User: The target is a type II toxin-antitoxin system HicA family toxin from Bacteroidota.

Target sequence: MFKSRKITTFVVSNKNNMNRYKVKEVIKLLEEDGWVLMTTKGDHRQFKHPTKKGKVTVRGKPSETLDQFLLNSIWKQAGWR

Starting nanobody, numbered sequentially: QVQLQESGGGTVQPGGSLKLSCSAAPELVSGINDMGWFRQAPGQEREFVAGIEWDSGSAYYADSVKGRFTISRDNAMNAVYLQMNSVKAEDTAVYYCAALVFDDDDDFQSYERYWGQGTQVTVSS

Backbone model:
Amino acid sequence: MFKSRKITTFVVSNKNNMNRYKVKEVIKLLEEDGWVLMTTKGDHRQFKHPTKKGKVTVRGKPSETLDQFLLNSIWKQAGWR
Amino acid sequence: QVQLQESGGGTVQPGGSLKLSCSAAPELVSGINDMGWFRQAPGQEREFVAGIEWDSGSAYYADSVKGRFTISRDNAMNAVYLQMNSVKAEDTAVYYCAALVFDDDDDFQSYERYWGQGTQVTVSS
Repeated sequence: MFKSRKITTFVVSNKNNMNRYKVKEVIKLLEEDGWVLMTTKGDHRQFKHPTKKGKVTVRGKPSETLDQFLLNSIWKQAGWR
Repeated sequence: QVQLQESGGGTVQPGGSLKLSCSAAPELVSGINDMGWFRQAPGQEREFVAGIEWDSGSAYYADSVKGRFTISRDNAMNAVYLQMNSVKAEDTAVYYCAALVFDDDDDFQSYERYWGQGTQVTVSS
């Protein structure tokens, strides 16, 4: 079975979901939930959703591991918490 | 100027308590989204310990410290605290204050992560 194609189907490899994700993995989760990259400035990527309010910003190289501050913020902005 | 200033590190016996403090420079305060603590033991990667959302006061913790450590904030003092109780030898590390700071323009949101210099906590019998 493929890993989740929608954010509501959680990644099984980490029960806390907030422990470890790479930039590329978070971008994939956002895209699977319908978020669209609208603007890139340097290494900052800003996403918007056609039906959800707000925006989500993800920074860094695709292979970089995001810290728990960034993960908490991204989850909140995306409506995943 | 120093962006984040930590204090309160030292030596504590197993089962004891210690309180760490961190204050943010005034230029960061308007953009603080989260503050918190990471730690690094010799030969280990830096690991998350505790964080707090600045506006809501909602705290979150690594599993290894839940029930033993409490993070709190003082918005008036622009400070965050880590109350460490029931400490164990495995808590020995350099503790780093961290801040996630946003600059949210109408057209574009940017952010930076800031680190303190670290304060040593040693749990020794």

Advisor: All structures and effects on binding here are computed estimates, with no experimental test behind them.

User: The binder's R113, in CDR3, forms a salt bridge with the target's D67. Would R113H tighten or loosen the grip on the target?

Advisor: Neither, likely. Histidine hydrogen-bonds to D67 and rests against it and the target's L70, which may make up for the salt bridge. The starting design remains the parent sequence.

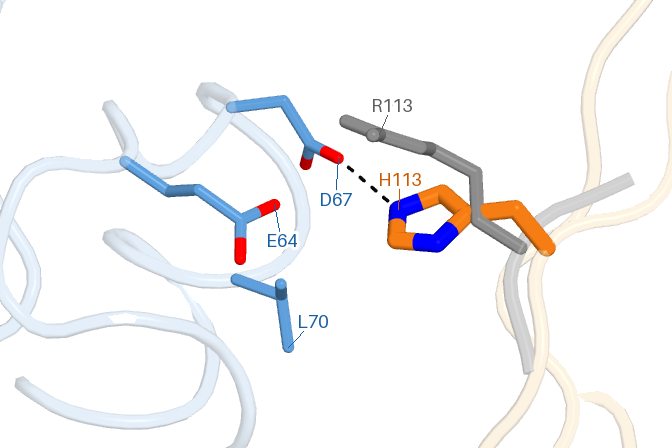
R113H beside the target's E64, D67 and L70, with the old side chain gray, the new one orange and target residues blue. Here and below, any dashes link polar atoms that lie close in one sampled model; the text counts only contacts that most of the models share.

User: G36 in CDR1 grazes the target's F69, while F108 in CDR3 lies against its T39, K41, H44 and Q46. Should I expect G36E/F108D to boost binding?

Advisor: No, expect a steep decline. The mutant has no reliable modeled position on the target. Losing the aromatic ring or crowding a charge near F69 could each be responsible.

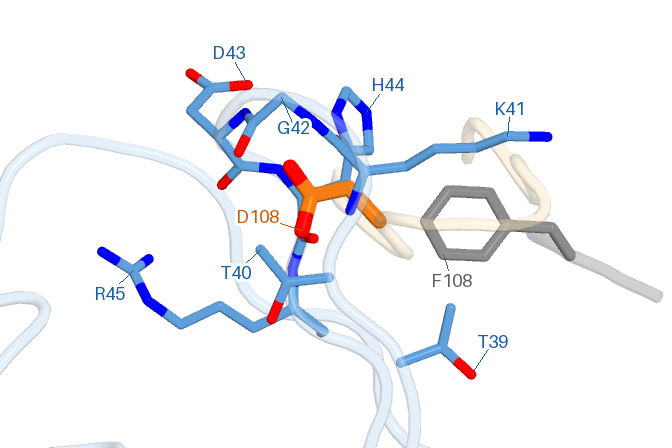
F108D laid onto the parent's pose, with target residues T39 through R45.

User: In CDR3, D105 brushes the target's K55. Y111 lies against its T57, R59 and L70 and makes backbone hydrogen bonds to H44 and R59. Does D105Y/Y111R confer improved recognition of the target?

Advisor: No, predicted recognition worsens. Y105 finds no lasting partner. R111 bonds to the target's T57 and S73, but the backbone bonds to H44 and R59 disappear. That may unsettle CDR3, though either mutation could contribute.

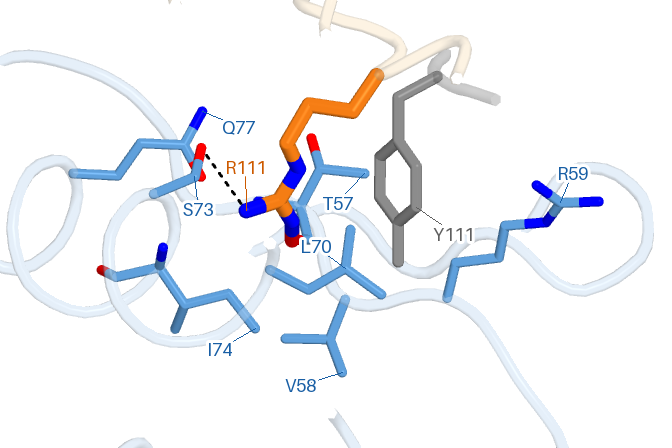
Y111R near the target's T57, R59, L70 and S73.

User: E53 in CDR2 hydrogen-bonds to the target's N72 and pairs with its K76, and R113 pairs with its D67. Would E53D/R113S tighten or loosen the grip?

Advisor: Probably neither. D53 keeps both partners and adds a salt bridge to the target's R81, while S113 loses steady contact. Together with R113H, this suggests the D67 salt bridge is dispensable.

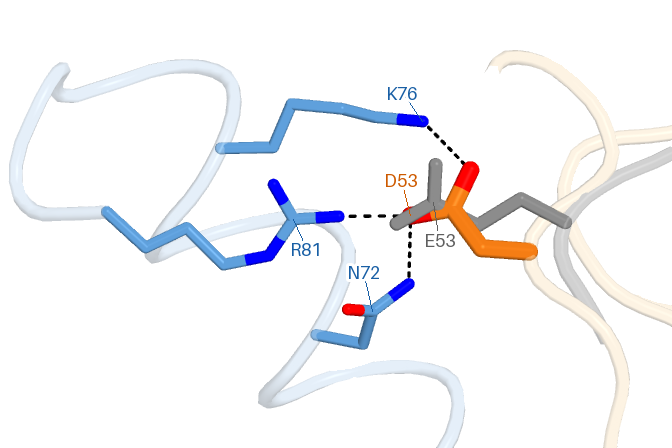
E53D with the target's N72, K76 and R81.

User: D34 in CDR1 sits against the target's F69, and Y111 against its T57, R59 and L70. Should I expect D34Y/Y111S to boost binding?

Advisor: No, a decline is likely. Y34 reaches further, to the target's N72, S73 and R81, but the binder's E53 loses its bond to N72. S111 retains only backbone bonds. Either change could carry the cost, and the added contacts evidently do not compensate.

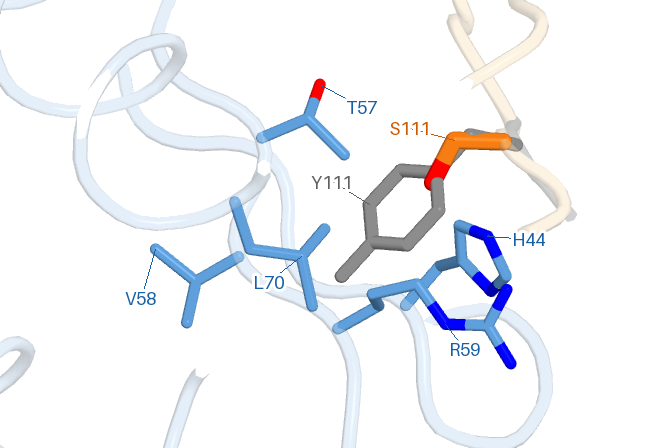
Y111S with the target's H44, T57, V58, R59 and L70.

User: L100 in CDR3 nestles against F69 and L70 on the target's helix. Does L100R improve recognition?

Advisor: No, recognition is predicted to worsen sharply, and no convincing complex emerges. Leucine suits these greasy side chains, whereas arginine probably brings a long, charged group into a spot that cannot accommodate it.

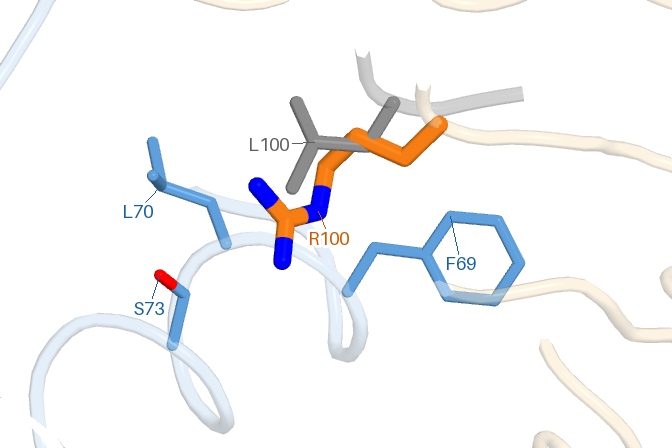
L100R with the target's F69, L70 and S73.

User: M35 in CDR1 and A99 in CDR3 each make only glancing contact with the target's F69. Would M35L/A99E tighten or loosen the grip?

Advisor: Loosen it greatly, according to the prediction, which yields no dependable binding arrangement. Such light contacts do not explain this. The mutations may disturb the nanobody's own packing beneath its loops, particularly if the glutamate is buried.

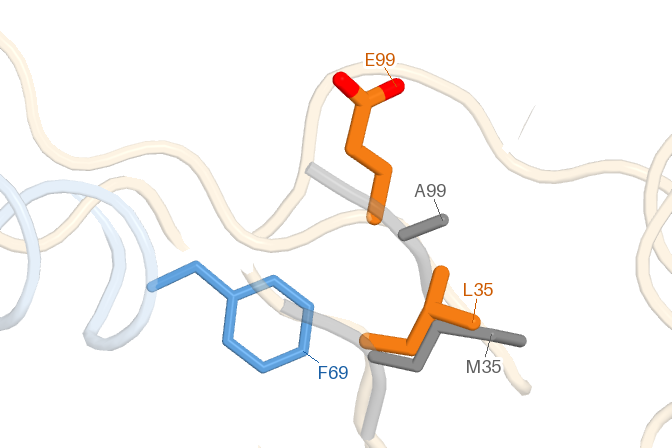
M35L/A99E laid onto the parent's pose, beside the target's F69.

User: Y111 has its ring on the target's T57, R59 and L70, and its backbone bonded to H44 and R59. Should I expect Y111E to boost binding?

Advisor: Yes, a boost is likely. E111 keeps those backbone bonds and lies along R59, and the binder's Q109 gains a hydrogen bond to the target's Q77. An acid may suit the positive charge nearby, although no salt bridge is modeled. This mutant becomes the parent sequence.

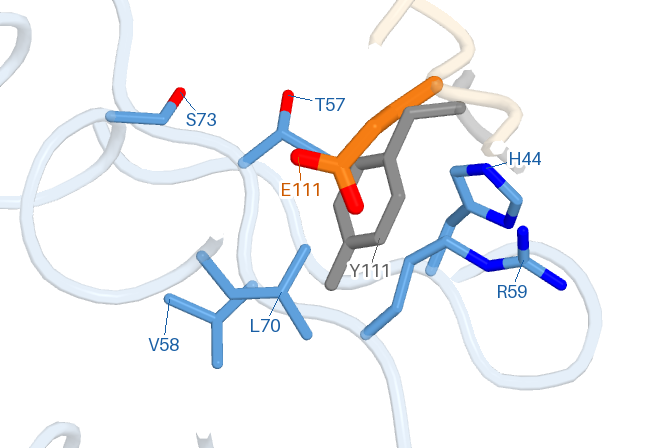
Y111E near the target's H44, T57, R59 and L70.

User: Y60 in CDR2 leans on the target's F69 and N72, and S110 in CDR3 skims its H44. Does Y60R/S110N confer improved recognition?

Advisor: No, modeled recognition worsens. R60 hydrogen-bonds to the target's Q68 and still touches N72, but leaves F69. N110 remains marginal. Losing aromatic cover on F69 is the likelier cause, though the pair cannot be separated.

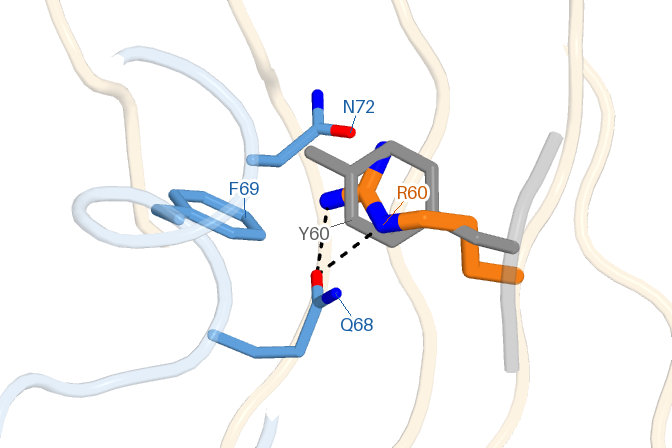
Y60R with the target's Q68, F69 and N72.

User: D106 in CDR3 makes a backbone hydrogen bond to the target's K55. Would D106N tighten or loosen the grip?

Advisor: Neither is expected. N106 has no persistent contact with the target, so that bond and the negative charge seem to matter little. The parent sequence still carries only Y111E.

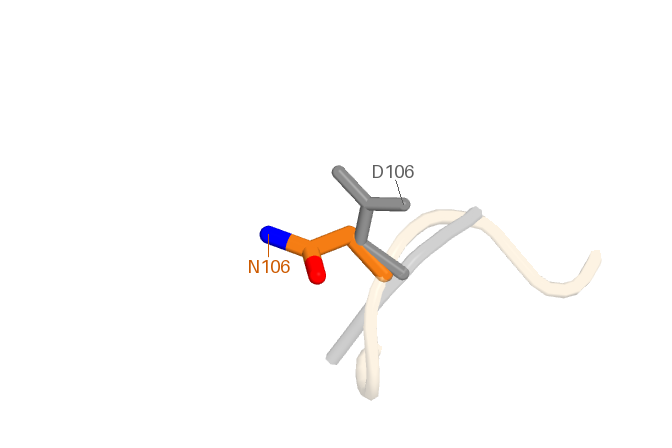
D106N, with no target residue close enough to be drawn.

User: N33 in CDR1 just reaches the target's S73 and K76, and A98 in CDR3 sits against its F69. Should I expect N33E/A98S to boost binding?

Advisor: No, expect a decline. E33 forms a salt bridge with K76, but S98 makes only faint contact with F69. A polar hydroxyl may be unwelcome beside that ring, and an exposed salt bridge often adds little. Neither mutation is examined alone.

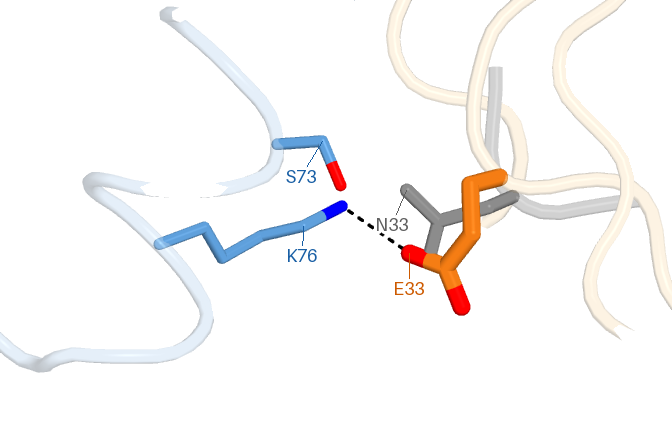
N33E with the target's S73 and K76.

User: F108 spreads over T39, K41, H44 and Q46 on the target's strands. Does F108L improve recognition?

Advisor: No, predicted recognition falls severely. Leucine still meets K41 and Q46 but loses T39 and H44. Hydrophobicity alone appears insufficient: this surface seems to need a broad, flat ring, which also fits the result for G36E/F108D.

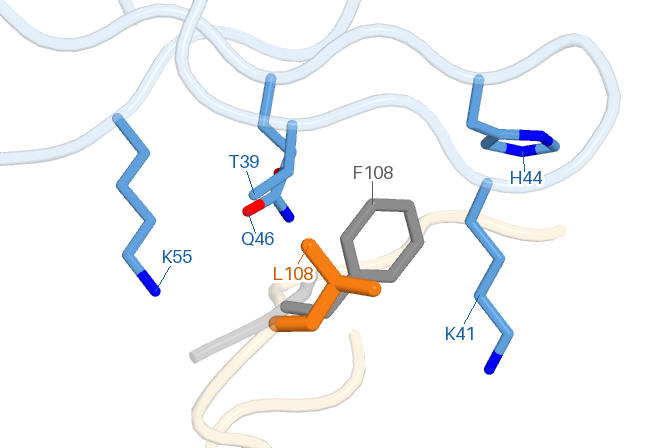
F108L with the target's T39, K41, H44, Q46 and K55.

User: S110 is only in slight contact with the target's H44. Would S110Q tighten or loosen the grip?

Advisor: Neither, likely. Glutamine brushes H44 just as lightly, suggesting that a longer polar side chain is tolerated here but finds nothing to hold.

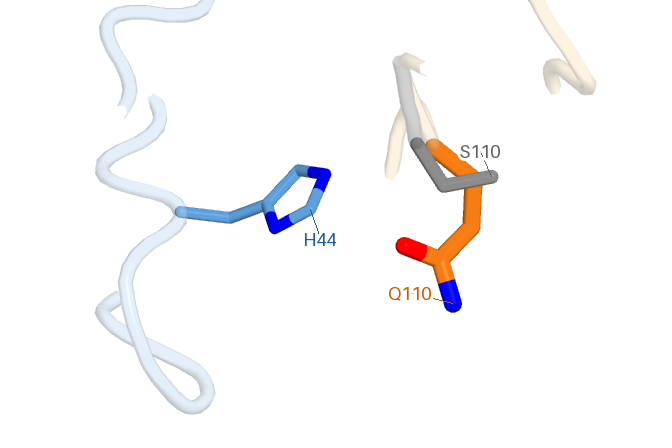
S110Q beside the target's H44.

User: N33 lies at the edge of the target's S73 and K76, and D106 bonds through its backbone to the target's K55. Should I expect N33R/D106G to boost binding?

Advisor: Yes, a boost is predicted. R33 merely grazes the target's Q77, and G106 its K55, so contacts do not explain the gain. Glycine might let CDR3 bend more comfortably, but neither mutation can take sole credit. Both join Y111E in the parent sequence.

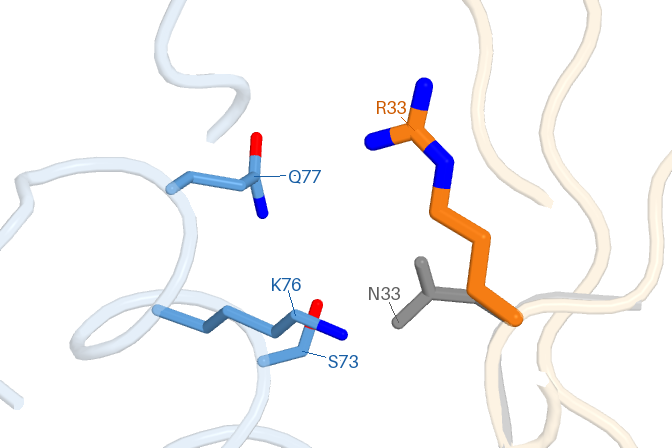
N33R with the target's S73, K76 and Q77.

User: In this parent, E53 bonds to the target's N72 and forms salt bridges with its K76 and R81. E111 lies along the target's R59, with backbone bonds to it and H44. Does E53Y/E111Y confer improved recognition?

Advisor: Yes, computed recognition improves. Y53 hydrogen-bonds to N72, including its backbone, and lies against N72, K76 and R81. The restored Y111 again covers the target's T57 and L70. Since glutamate was earlier favored at 111, Y53 plausibly drives the gain, but it is not isolated. The parent sequence is now N33R/E53Y/D106G relative to the start.

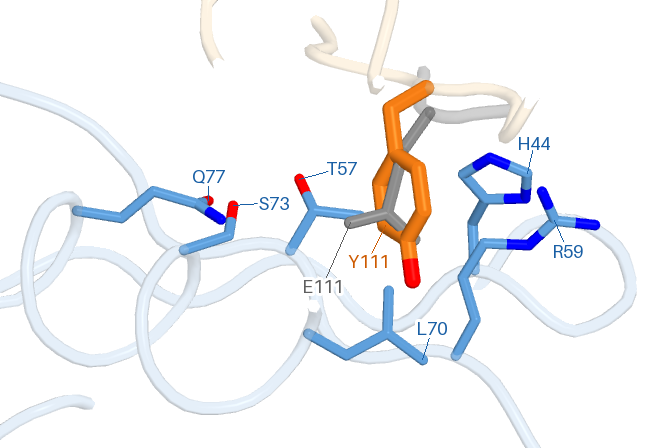
E111Y near the target's H44, T57, R59 and L70.

User: A98 touches the target's F69, and Y111 covers its T57, R59 and L70. Would A98G/Y111M tighten or loosen the grip?

Advisor: Likely neither. G98 has less contact with F69, and M111 lets go of T57 and L70 while keeping R59 and the backbone bonds. This again suggests that position 111 does not require a ring.

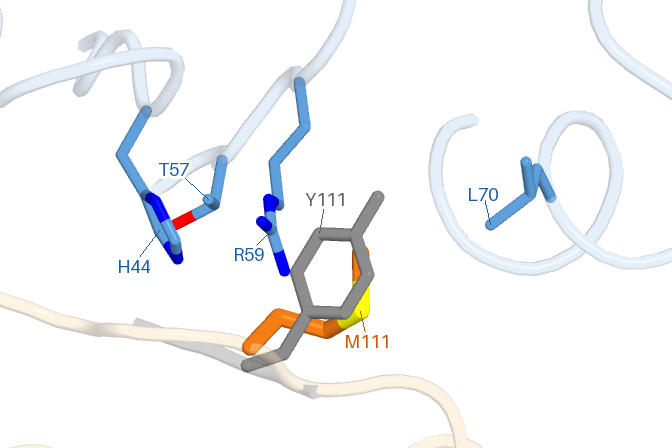
Y111M with the target's H44, T57, R59 and L70.

User: L100 fits against the target's F69 and L70, and Y111 against its T57, R59 and L70. Should I expect L100Y/Y111D to boost binding?

Advisor: No, expect a large decline. Y100 keeps its partners and reaches the target's S73. D111 forms a salt bridge with R59 but loses its backbone bond to that residue. Tyrosine may be too bulky at 100, as arginine may be, or the short aspartate may pull CDR3 out of place.

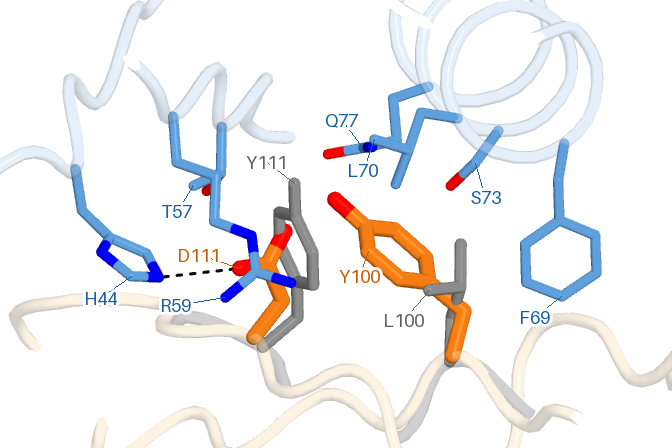
L100Y/Y111D near the target's H44, R59, F69, L70 and S73.

User: R33 lightly touches the target's Q77, while Y53 rests on its N72, K76 and R81. Does R33K/Y53E improve recognition?

Advisor: No, recognition is predicted to worsen. K33 has no stable contact. E53 regains salt bridges with K76 and R81 but loses the bond to N72's backbone and much of the ring's packing. This supports tyrosine over charge pairing at 53, although R33K may share the cost.

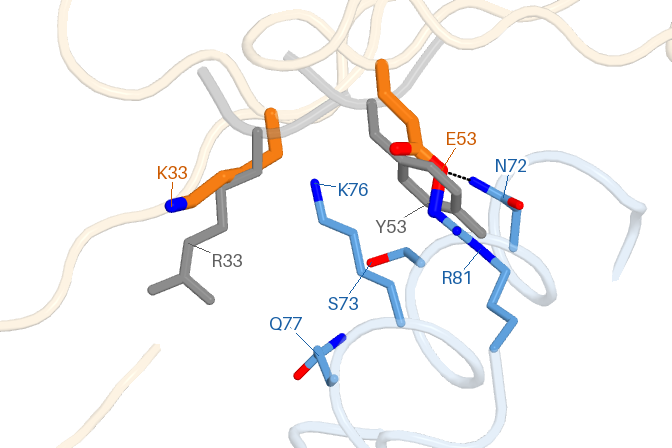
R33K/Y53E with the target's N72, S73, K76, Q77 and R81.

User: Which design comes out best, and what does this target want from a binder?

Advisor: The best is N33R/E53Y/D106G, with a confidently modeled interface and far better predicted binding than the start.

Final sequence: QVQLQESGGGTVQPGGSLKLSCSAAPELVSGIRDMGWFRQAPGQEREFVAGIYWDSGSAYYADSVKGRFTISRDNAMNAVYLQMNSVKAEDTAVYYCAALVFDDDGDFQSYERYWGQGTQVTVSS

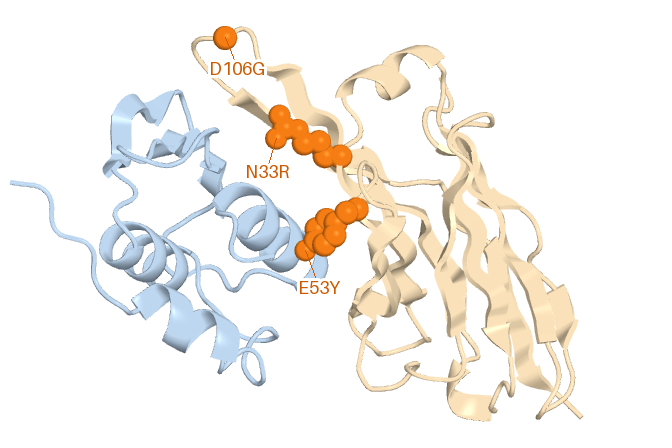
The whole final complex, with the target pale blue, the binder pale orange and side chains that differ from the start as orange spheres.

The predictions favor hydrophobic cover around the target's F69 and L70, supplied by the binder's L100, Y60 and A98 together with framework residues F38 and F48, which are never varied. On the target's strands, they favor the aromatic F108 and a CDR3 backbone that bonds to H44 and R59 from position 111. The side chain there is more flexible: tyrosine, glutamate and methionine each appear in designs that fare well.

Near the target's N72, K76 and R81, tyrosine at binder position 53 appears preferable to an acid. R33 and G106 are favored as a pair, for unclear reasons, while binder positions 110 and 113 tolerate the polar replacements in mutants that otherwise hold up.

The predictions argue against shrinking F108, putting charge or bulk at 100, or introducing acids at 36 and 99, though those acids appear only in double mutants. They give little reason to chase extra salt bridges at the expense of close packing and backbone hydrogen bonds.